A methionine in a loop, next to a proline, was the most distinctive residue of this site on antibiotic biosynthesis monooxygenase from Gammaproteobacteria. The binder was a nanobody (VHH). Nothing was measured at the bench: all the structures and outcomes here came from a prediction model.

Target sequence: MSYQLIVQFKVKDGKADQFVEIMQNAKSRIAEAPGCQGVEVLLSADNPNKVVLSEVWETTELHDQYAAKMRESGSMDQMATFLDGMPESEIFEIK

Starting nanobody: EVQLVESGGGVVQPGGSLRLSCVASRIDYNPYAMAWYRQTPGNQRDWLATIWLSGITAYADSVKGRFTVSRDNAKNTVYLQMNSLRPEDTALYYCRDFDYDYWGQGTLVTVSS

Backbone model:
Amino acid sequence: MSYQLIVQFKVKDGKADQFVEIMQNAKSRIAEAPGCQGVEVLLSADNPNKVVLSEVWETTELHDQYAAKMRESGSMDQMATFLDGMPESEIFEIK
Amino acid sequence: EVQLVESGGGVVQPGGSLRLSCVASRIDYNPYAMAWYRQTPGNQRDWLATIWLSGITAYADSVKGRFTVSRDNAKNTVYLQMNSLRPEDTALYYCRDFDYDYWGQGTLVTVSS
Repeated sequence: MSYQLIVQFKVKDGKADQFVEIMQNAKSRIAEAPGCQGVEVLLSADNPNKVVLSEVWETTELHDQYAAKMRESGSMDQMATFLDGMPESEIFEIK
Repeated sequence: EVQLVESGGGVVQPGGSLRLSCVASRIDYNPYAMAWYRQTPGNQRDWLATIWLSGITAYADSVKGRFTVSRDNAKNTVYLQMNSLRPEDTALYYCRDFDYDYWGQGTLVTVSS
């Protein structure tokens, strides 16, 4: 059983390409984390300022461990300056 | 359970200043980010500012240069300093946490001559 995390970002006008590049660079770090089974960066086909990070995790506990590390390191702070809002996230059980 | 409580709203003249506070009710609570929003009747809540645990901040273009968000982790409090207030800043102001998606009850700011 695995879990899919969907994180939606509202990106400032004109910043989506730079933001996607940052997220693409982050994919390898996320993919190396224990329990991570896949990472995708998606750009909305209809809204050029909407970017989605999709992560697949073996367990929610392993995702929580990774998130705590990232919280302590502040490594996601770079992307804050590109955003027009707080990110929205939800985790789903994959059936 | 955590409650977020906003305070510091009131009536102020155009060009004036106010400082809003958002206090979390439980001290074992340490969200990665806190944000301020505002809402006028019949409209969606508009994002204004975010402060991250590290102290990094981000602002909506409409308030950049006029509003400053800060946090005091020892008091579990986030502040919004609002300067150069305009009638269009009149709204109900909310704080929100990122980790658990809690919202406060709101504090009303009225900018009127």

Numbering is sequential along each chain, rather than by an antibody scheme. That methionine, target M86, started out against binder A35, R96 and F98, while binder W52 lay on target A80 and P87. Salt bridges joined binder R96 to target E88 and binder D99 to target R71. Each variant was built on the best design so far, called the reference, and compared with it.

## Variant 1: D99E

If tested, D99E would be expected to trail the reference. Binder D99, in CDR3, had formed a salt bridge with R71 on a target helix, and with glutamate the model could not place the nanobody confidently. The charge was unchanged, so the extra methylene may have spoiled the geometry.

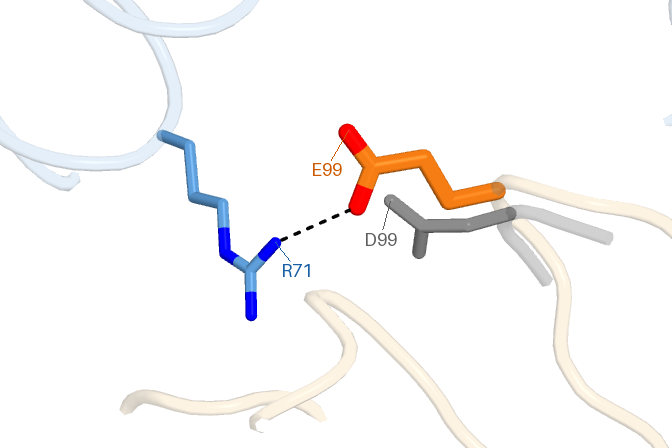
D99E near target R71, with the old side chain gray, the new one orange and target residues blue. Only one of the repeated predictions is pictured each time, with dashes for its possible hydrogen bonds; only those that persist from model to model count as bonds in the text.

## Variant 2: L53P

L53P gave predicted affinity on a par with the reference. The CDR2 leucine had leaned on target R71, whereas proline made no lasting contact, and binder W52 traded target P87 for D77. The leucine contact seemed dispensable, but the mutation was not kept.

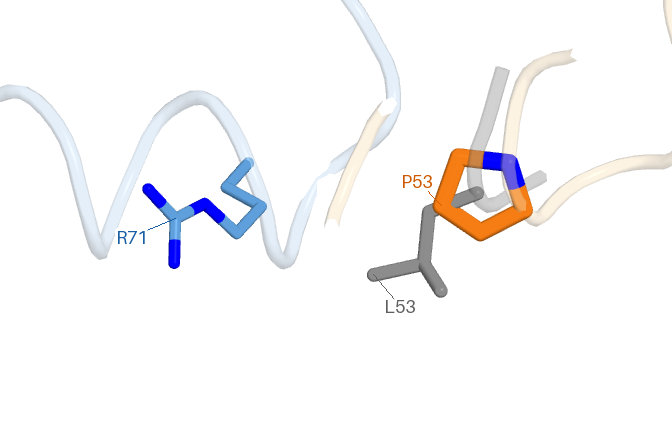
L53P shown with target R71.

## Variant 3: I56V

With I56V, predicted binding was enhanced. Both isoleucine and valine at this CDR2 position rested against target D77, so the contacts did not explain the gain. The shorter branched side chain may simply have fitted beside the helix more easily. This became the reference.

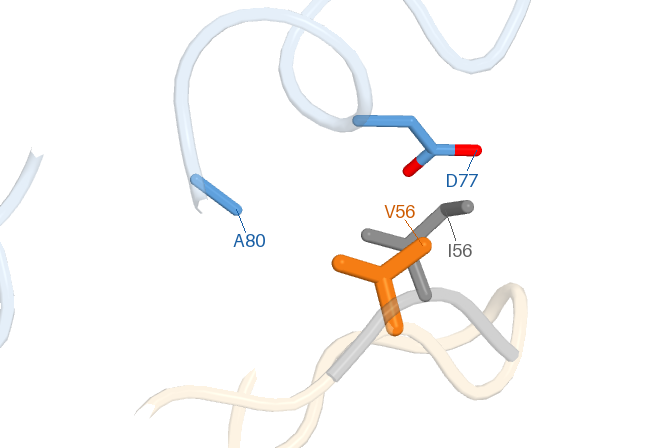
I56V beside target D77 and A80.

## Variant 4: Y32F

The modelled affinity of Y32F seemed about the same as the reference's. In CDR1, tyrosine had packed against target R71 and M76 and hydrogen bonded to the M76 backbone. Phenylalanine lost that bond but kept the packing and added target M70, while binder W52 picked up target M79. The hydroxyl appeared optional, or its loss was offset. Tyrosine stayed.

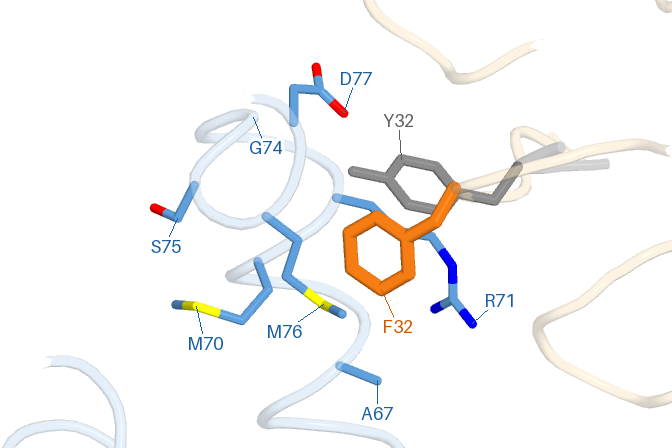
Y32F among target residues including M70, R71 and M76.

## Variant 5: A33I

The predicted affinity of A33I rose far above the reference. Alanine at this CDR1 position had only grazed target M86, but isoleucine packed against both M86 and P87. Binder W52 also gained target D77 and M79, and binder F98 gained target E88. The larger hydrophobic side chain probably filled space over the nonpolar loop and helped seat the nearby aromatics. The reference now carried A33I/I56V.

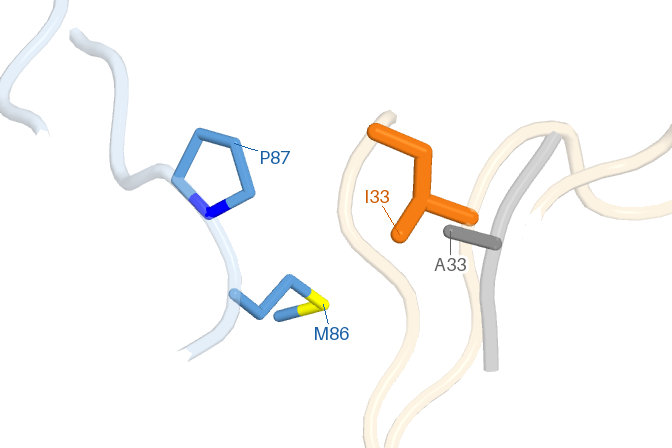
A33I next to target M86 and P87.

## Variant 6: D99W

In a test, D99W would be expected to finish far behind the reference. Tryptophan removed the charge that paired with target R71, and no reliable binding arrangement emerged. An indole can stack on arginine, but apparently that was no substitute here.

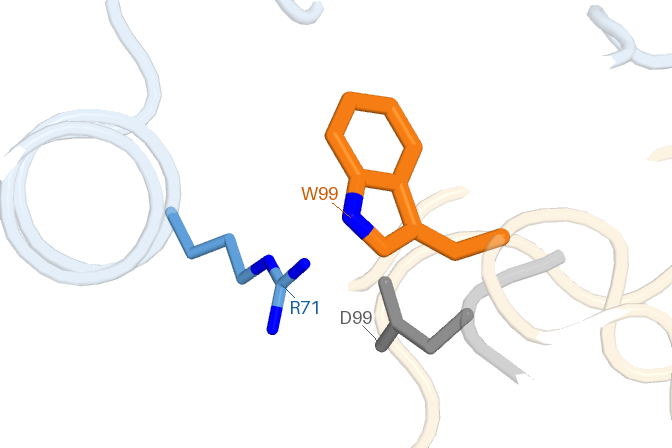
D99W laid onto the earlier design's pose, with target R71.

## Variant 7: V56T

For V56T, the prediction was roughly unchanged affinity. Valine had packed against target D77, while threonine, similar in shape but polar, only brushed D77 and A80. The position seemed to accept either small branched residue. Valine was retained.

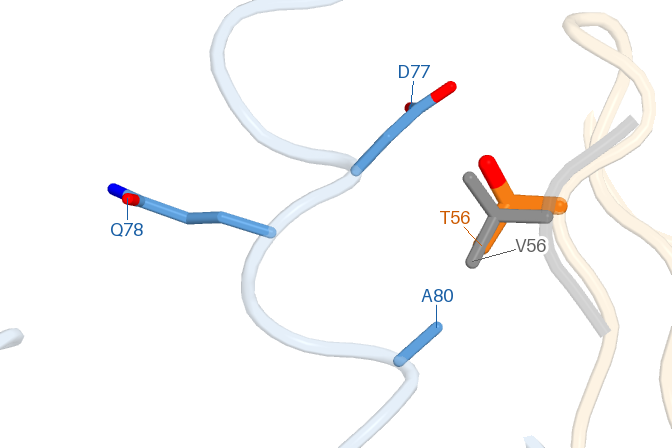
V56T beside target D77, Q78 and A80.

## Variant 8: I33T

With I33T, computed binding was greatly diminished. Where isoleucine had covered target M86 and P87, threonine hardly reached M86. Binder A35 lost M86 too, W52 lost target M79 and P87, and binder D61 came near the like-charged target D84. Together with the alanine result, this suggested that position 33 needed enough nonpolar bulk to support the surrounding packing.

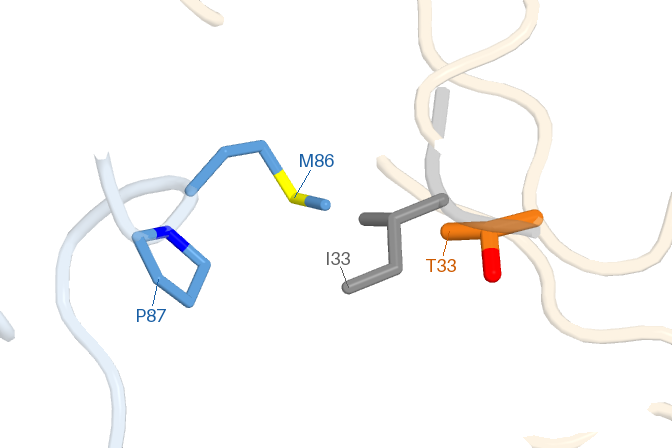
I33T next to target M86 and P87.

## Variant 9: Y32S

The modelled affinity of Y32S appeared much lower than the reference's. Tyrosine had lain against target R71 and, in this reference, hydrogen bonded to target D77. Serine only skimmed M76 and D77, and although binder W52 gained target L83, the salt bridge from binder D99 to R71 disappeared. The ring may have helped hold the arginine in place for that pairing.

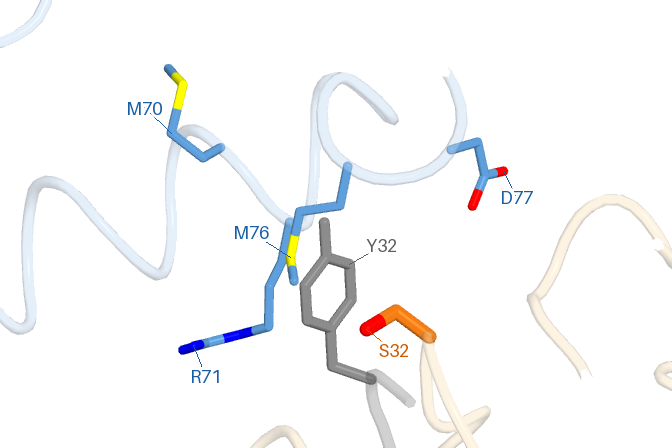
Y32S with target M70, R71, M76 and D77.

## Variant 10: Y32E

The predicted affinity of Y32E sank far below the reference. Tyrosine's contacts with target R71 and D77 gave way to a complex the model could not settle on. Glutamate might look like a partner for the arginine, but it removed the ring and would have put a negative charge near D77. Either could have been costly.

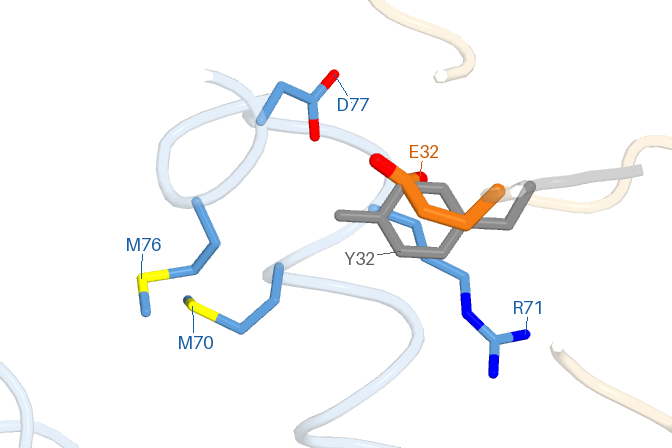
Y32E laid onto the earlier design's pose, with target M70, R71, M76 and D77.

## Variant 11: N30S

If tested, N30S would be expected to come out ahead of the reference. Neither asparagine nor serine at this CDR1 position touched the target consistently, so the contacts offered no explanation. An effect on the loop's shape was possible but not shown. The reference became N30S/A33I/I56V.

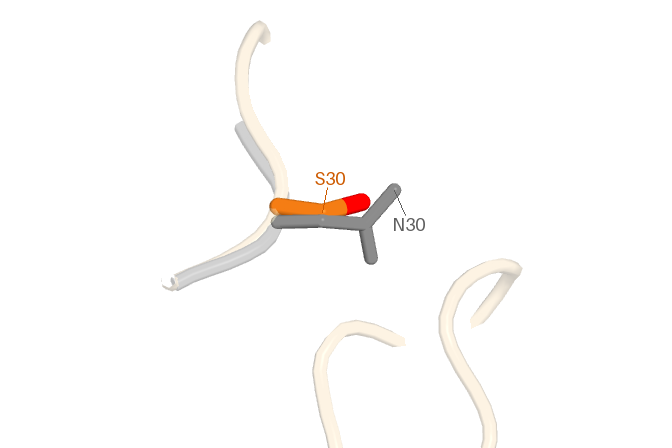
N30S, with no target residue close enough to be drawn.

## Variant 12: R96N

R96N led to a large loss of predicted affinity. This CDR3 arginine had done double duty, packing against target M86 and forming a salt bridge with E88 on a target strand. With asparagine, which is short and neutral, the nanobody's placement became uncertain. Both reach and charge plausibly mattered, though this variant could not separate them.

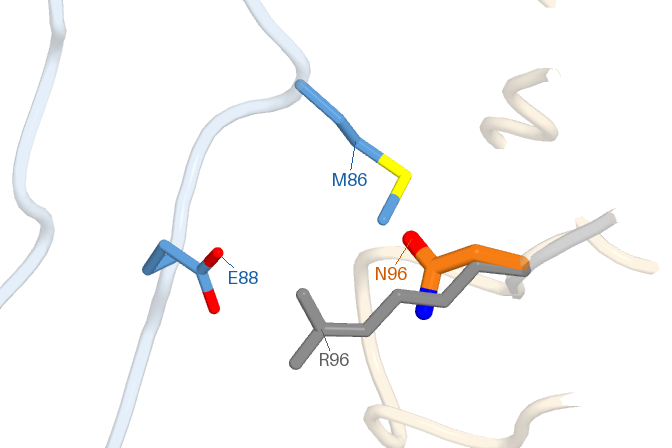
R96N laid onto the earlier design's pose, with target M86 and E88.

## Variant 13: F98Y

With F98Y, modelled binding was sharply reduced. The CDR3 phenylalanine had packed against target M86, P87 and S89. Tyrosine kept M86 and P87 and added a hydrogen bond to the P87 backbone, and binder D61 gained a salt bridge with target K12. However, binder I33 lost M86 and P87, and A35 lost M86. Accommodating the hydroxyl probably shifted the nanobody, costing more in hydrophobic packing than the new polar contacts repaid.

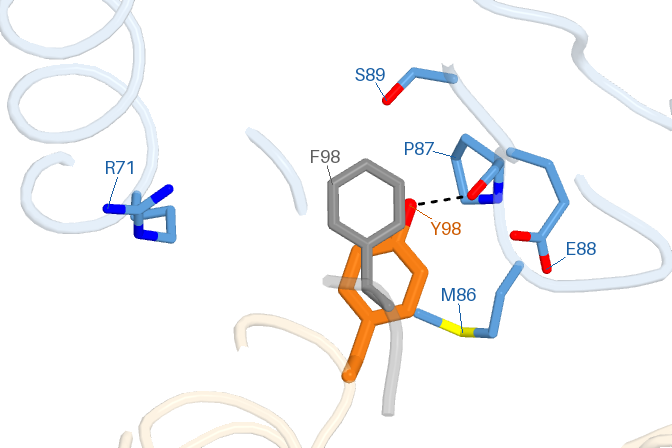
F98Y with target R71, M86, P87, E88 and S89.

## Variant 14: W52M

The computed affinity of W52M looked far lower than the reference's. The CDR2 tryptophan had spanned target D77, M79, A80 and P87, from helix to loop, but methionine held only D77 and A80. Binder I33 lost P87, R96 lost target M86 and F98 lost target S89. New contacts from binder Y32 to target M76 and binder D61 to target K12 did not compensate. A flexible chain apparently could not replace the broad, rigid indole.

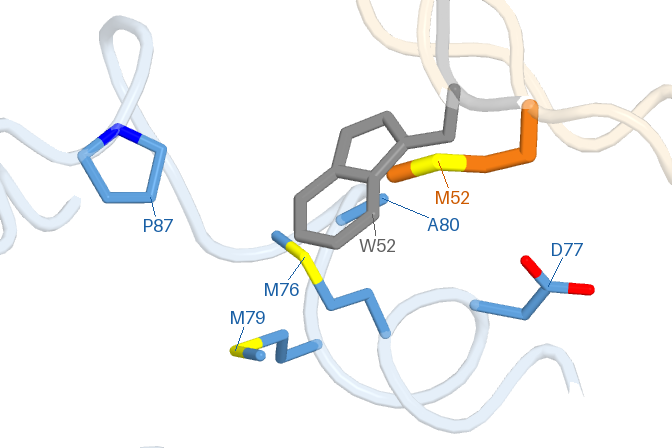
W52M with target M76, D77, M79, A80 and P87.

## Variant 15: D99Y

The predicted affinity of D99Y fell well below the reference, a large drop. Tyrosine gave up the salt bridge with target R71 and rested on target A67 instead, while binder W52 gained target M76. With glutamate and tryptophan also behind, position 99 seemed to favor a side chain that was both short and acidic.

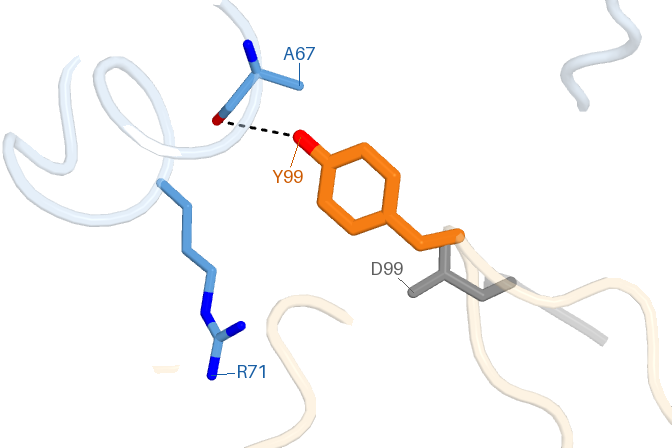
D99Y near target A67 and R71.

## Variant 16: Y32Q

In a test, Y32Q would be expected to land far behind the reference. Tyrosine's packing on target R71 was replaced by glancing contacts along M70, R71 and G74 through D77. Binder W52 swapped target P87 for L83, and V56 gained target A80. Glutamine is neutral, so the missing ring looked like the problem it shared with serine and glutamate.

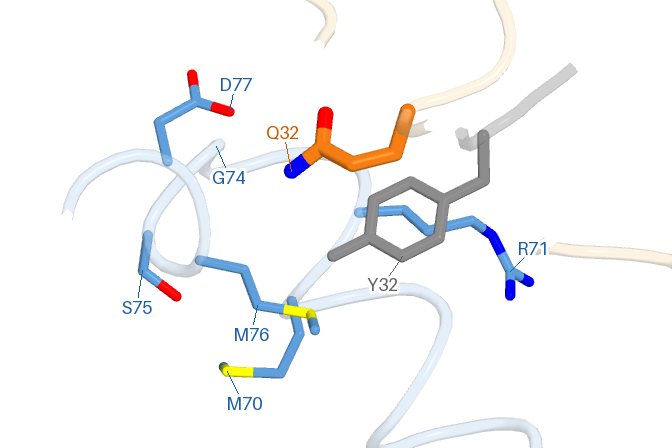
Y32Q with target M70, R71, G74, S75, M76 and D77.

## Variant 17: F98H

F98H brought a steep loss of predicted affinity. Phenylalanine had covered target M86, P87 and S89, whereas histidine yielded no convincing docked arrangement. As with tyrosine, a more polar ring seemed poorly suited to this largely nonpolar spot.

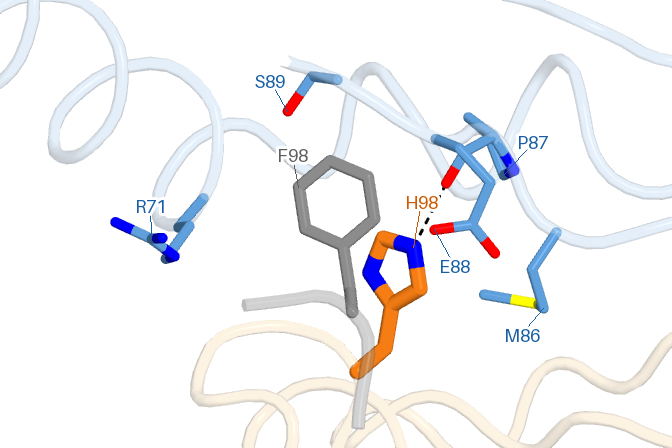
F98H laid onto the earlier design's pose, with target R71, M86, P87, E88 and S89.

## Variant 18: Y32W

With Y32W, predicted binding was diminished. Tryptophan kept tyrosine's packing on target R71 and hydrogen bonded to target D77, and binder S54 gained a backbone hydrogen bond to D77. These contacts did not account for the loss, although the larger ring may have fitted less comfortably. The drop was milder than with the nonaromatic replacements, and tyrosine stayed.

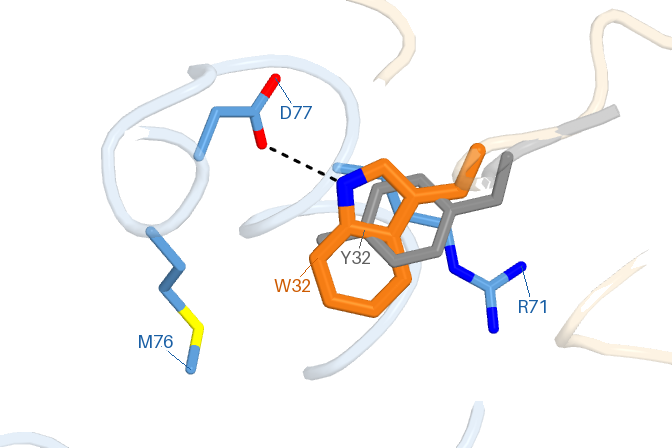
Y32W with target R71, M76 and D77.

## What the predictions favored

The best design was N30S/A33I/I56V. Its predicted binding was far better than the starting nanobody's, with moderate confidence in the modelled interface.

Final nanobody: EVQLVESGGGVVQPGGSLRLSCVASRIDYSPYIMAWYRQTPGNQRDWLATIWLSGVTAYADSVKGRFTVSRDNAKNTVYLQMNSLRPEDTALYYCRDFDYDYWGQGTLVTVSS

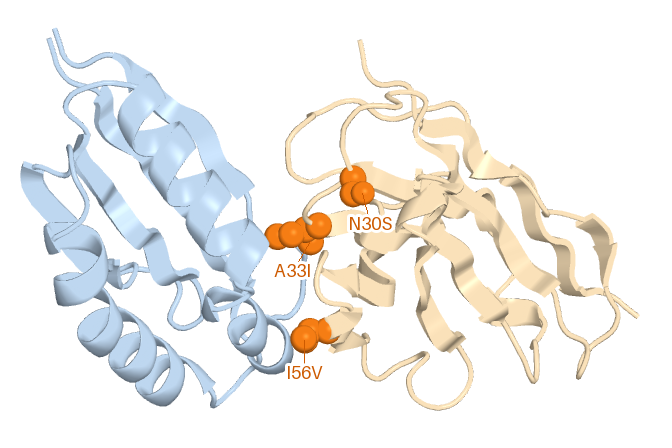
The whole final complex, with the target pale blue, the binder pale orange and the side chains that differ from the start as orange spheres.

The predictions favored close hydrophobic cover of target M86 and P87: isoleucine at binder position 33, phenylalanine at 98, and tryptophan at 52 reaching across to the helix. Around that core, they favored arginine at 96 for target E88, aspartate at 99 for target R71, and tyrosine or phenylalanine at 32 against R71. Valine or threonine suited position 56, and serine was preferred at 30 for unclear reasons. Binder A35, W47, S54 and A58 also touched the target but were never varied.

The changes to avoid, by these predictions, were small residues at 33, polar rings at 98, a slimmer side chain at 52, a short neutral one at 96, longer or aromatic ones at 99, and either losing or enlarging the ring at 32. Extra hydrogen bonds and salt bridges did not pay when the packing on target M86 and P87 was lost.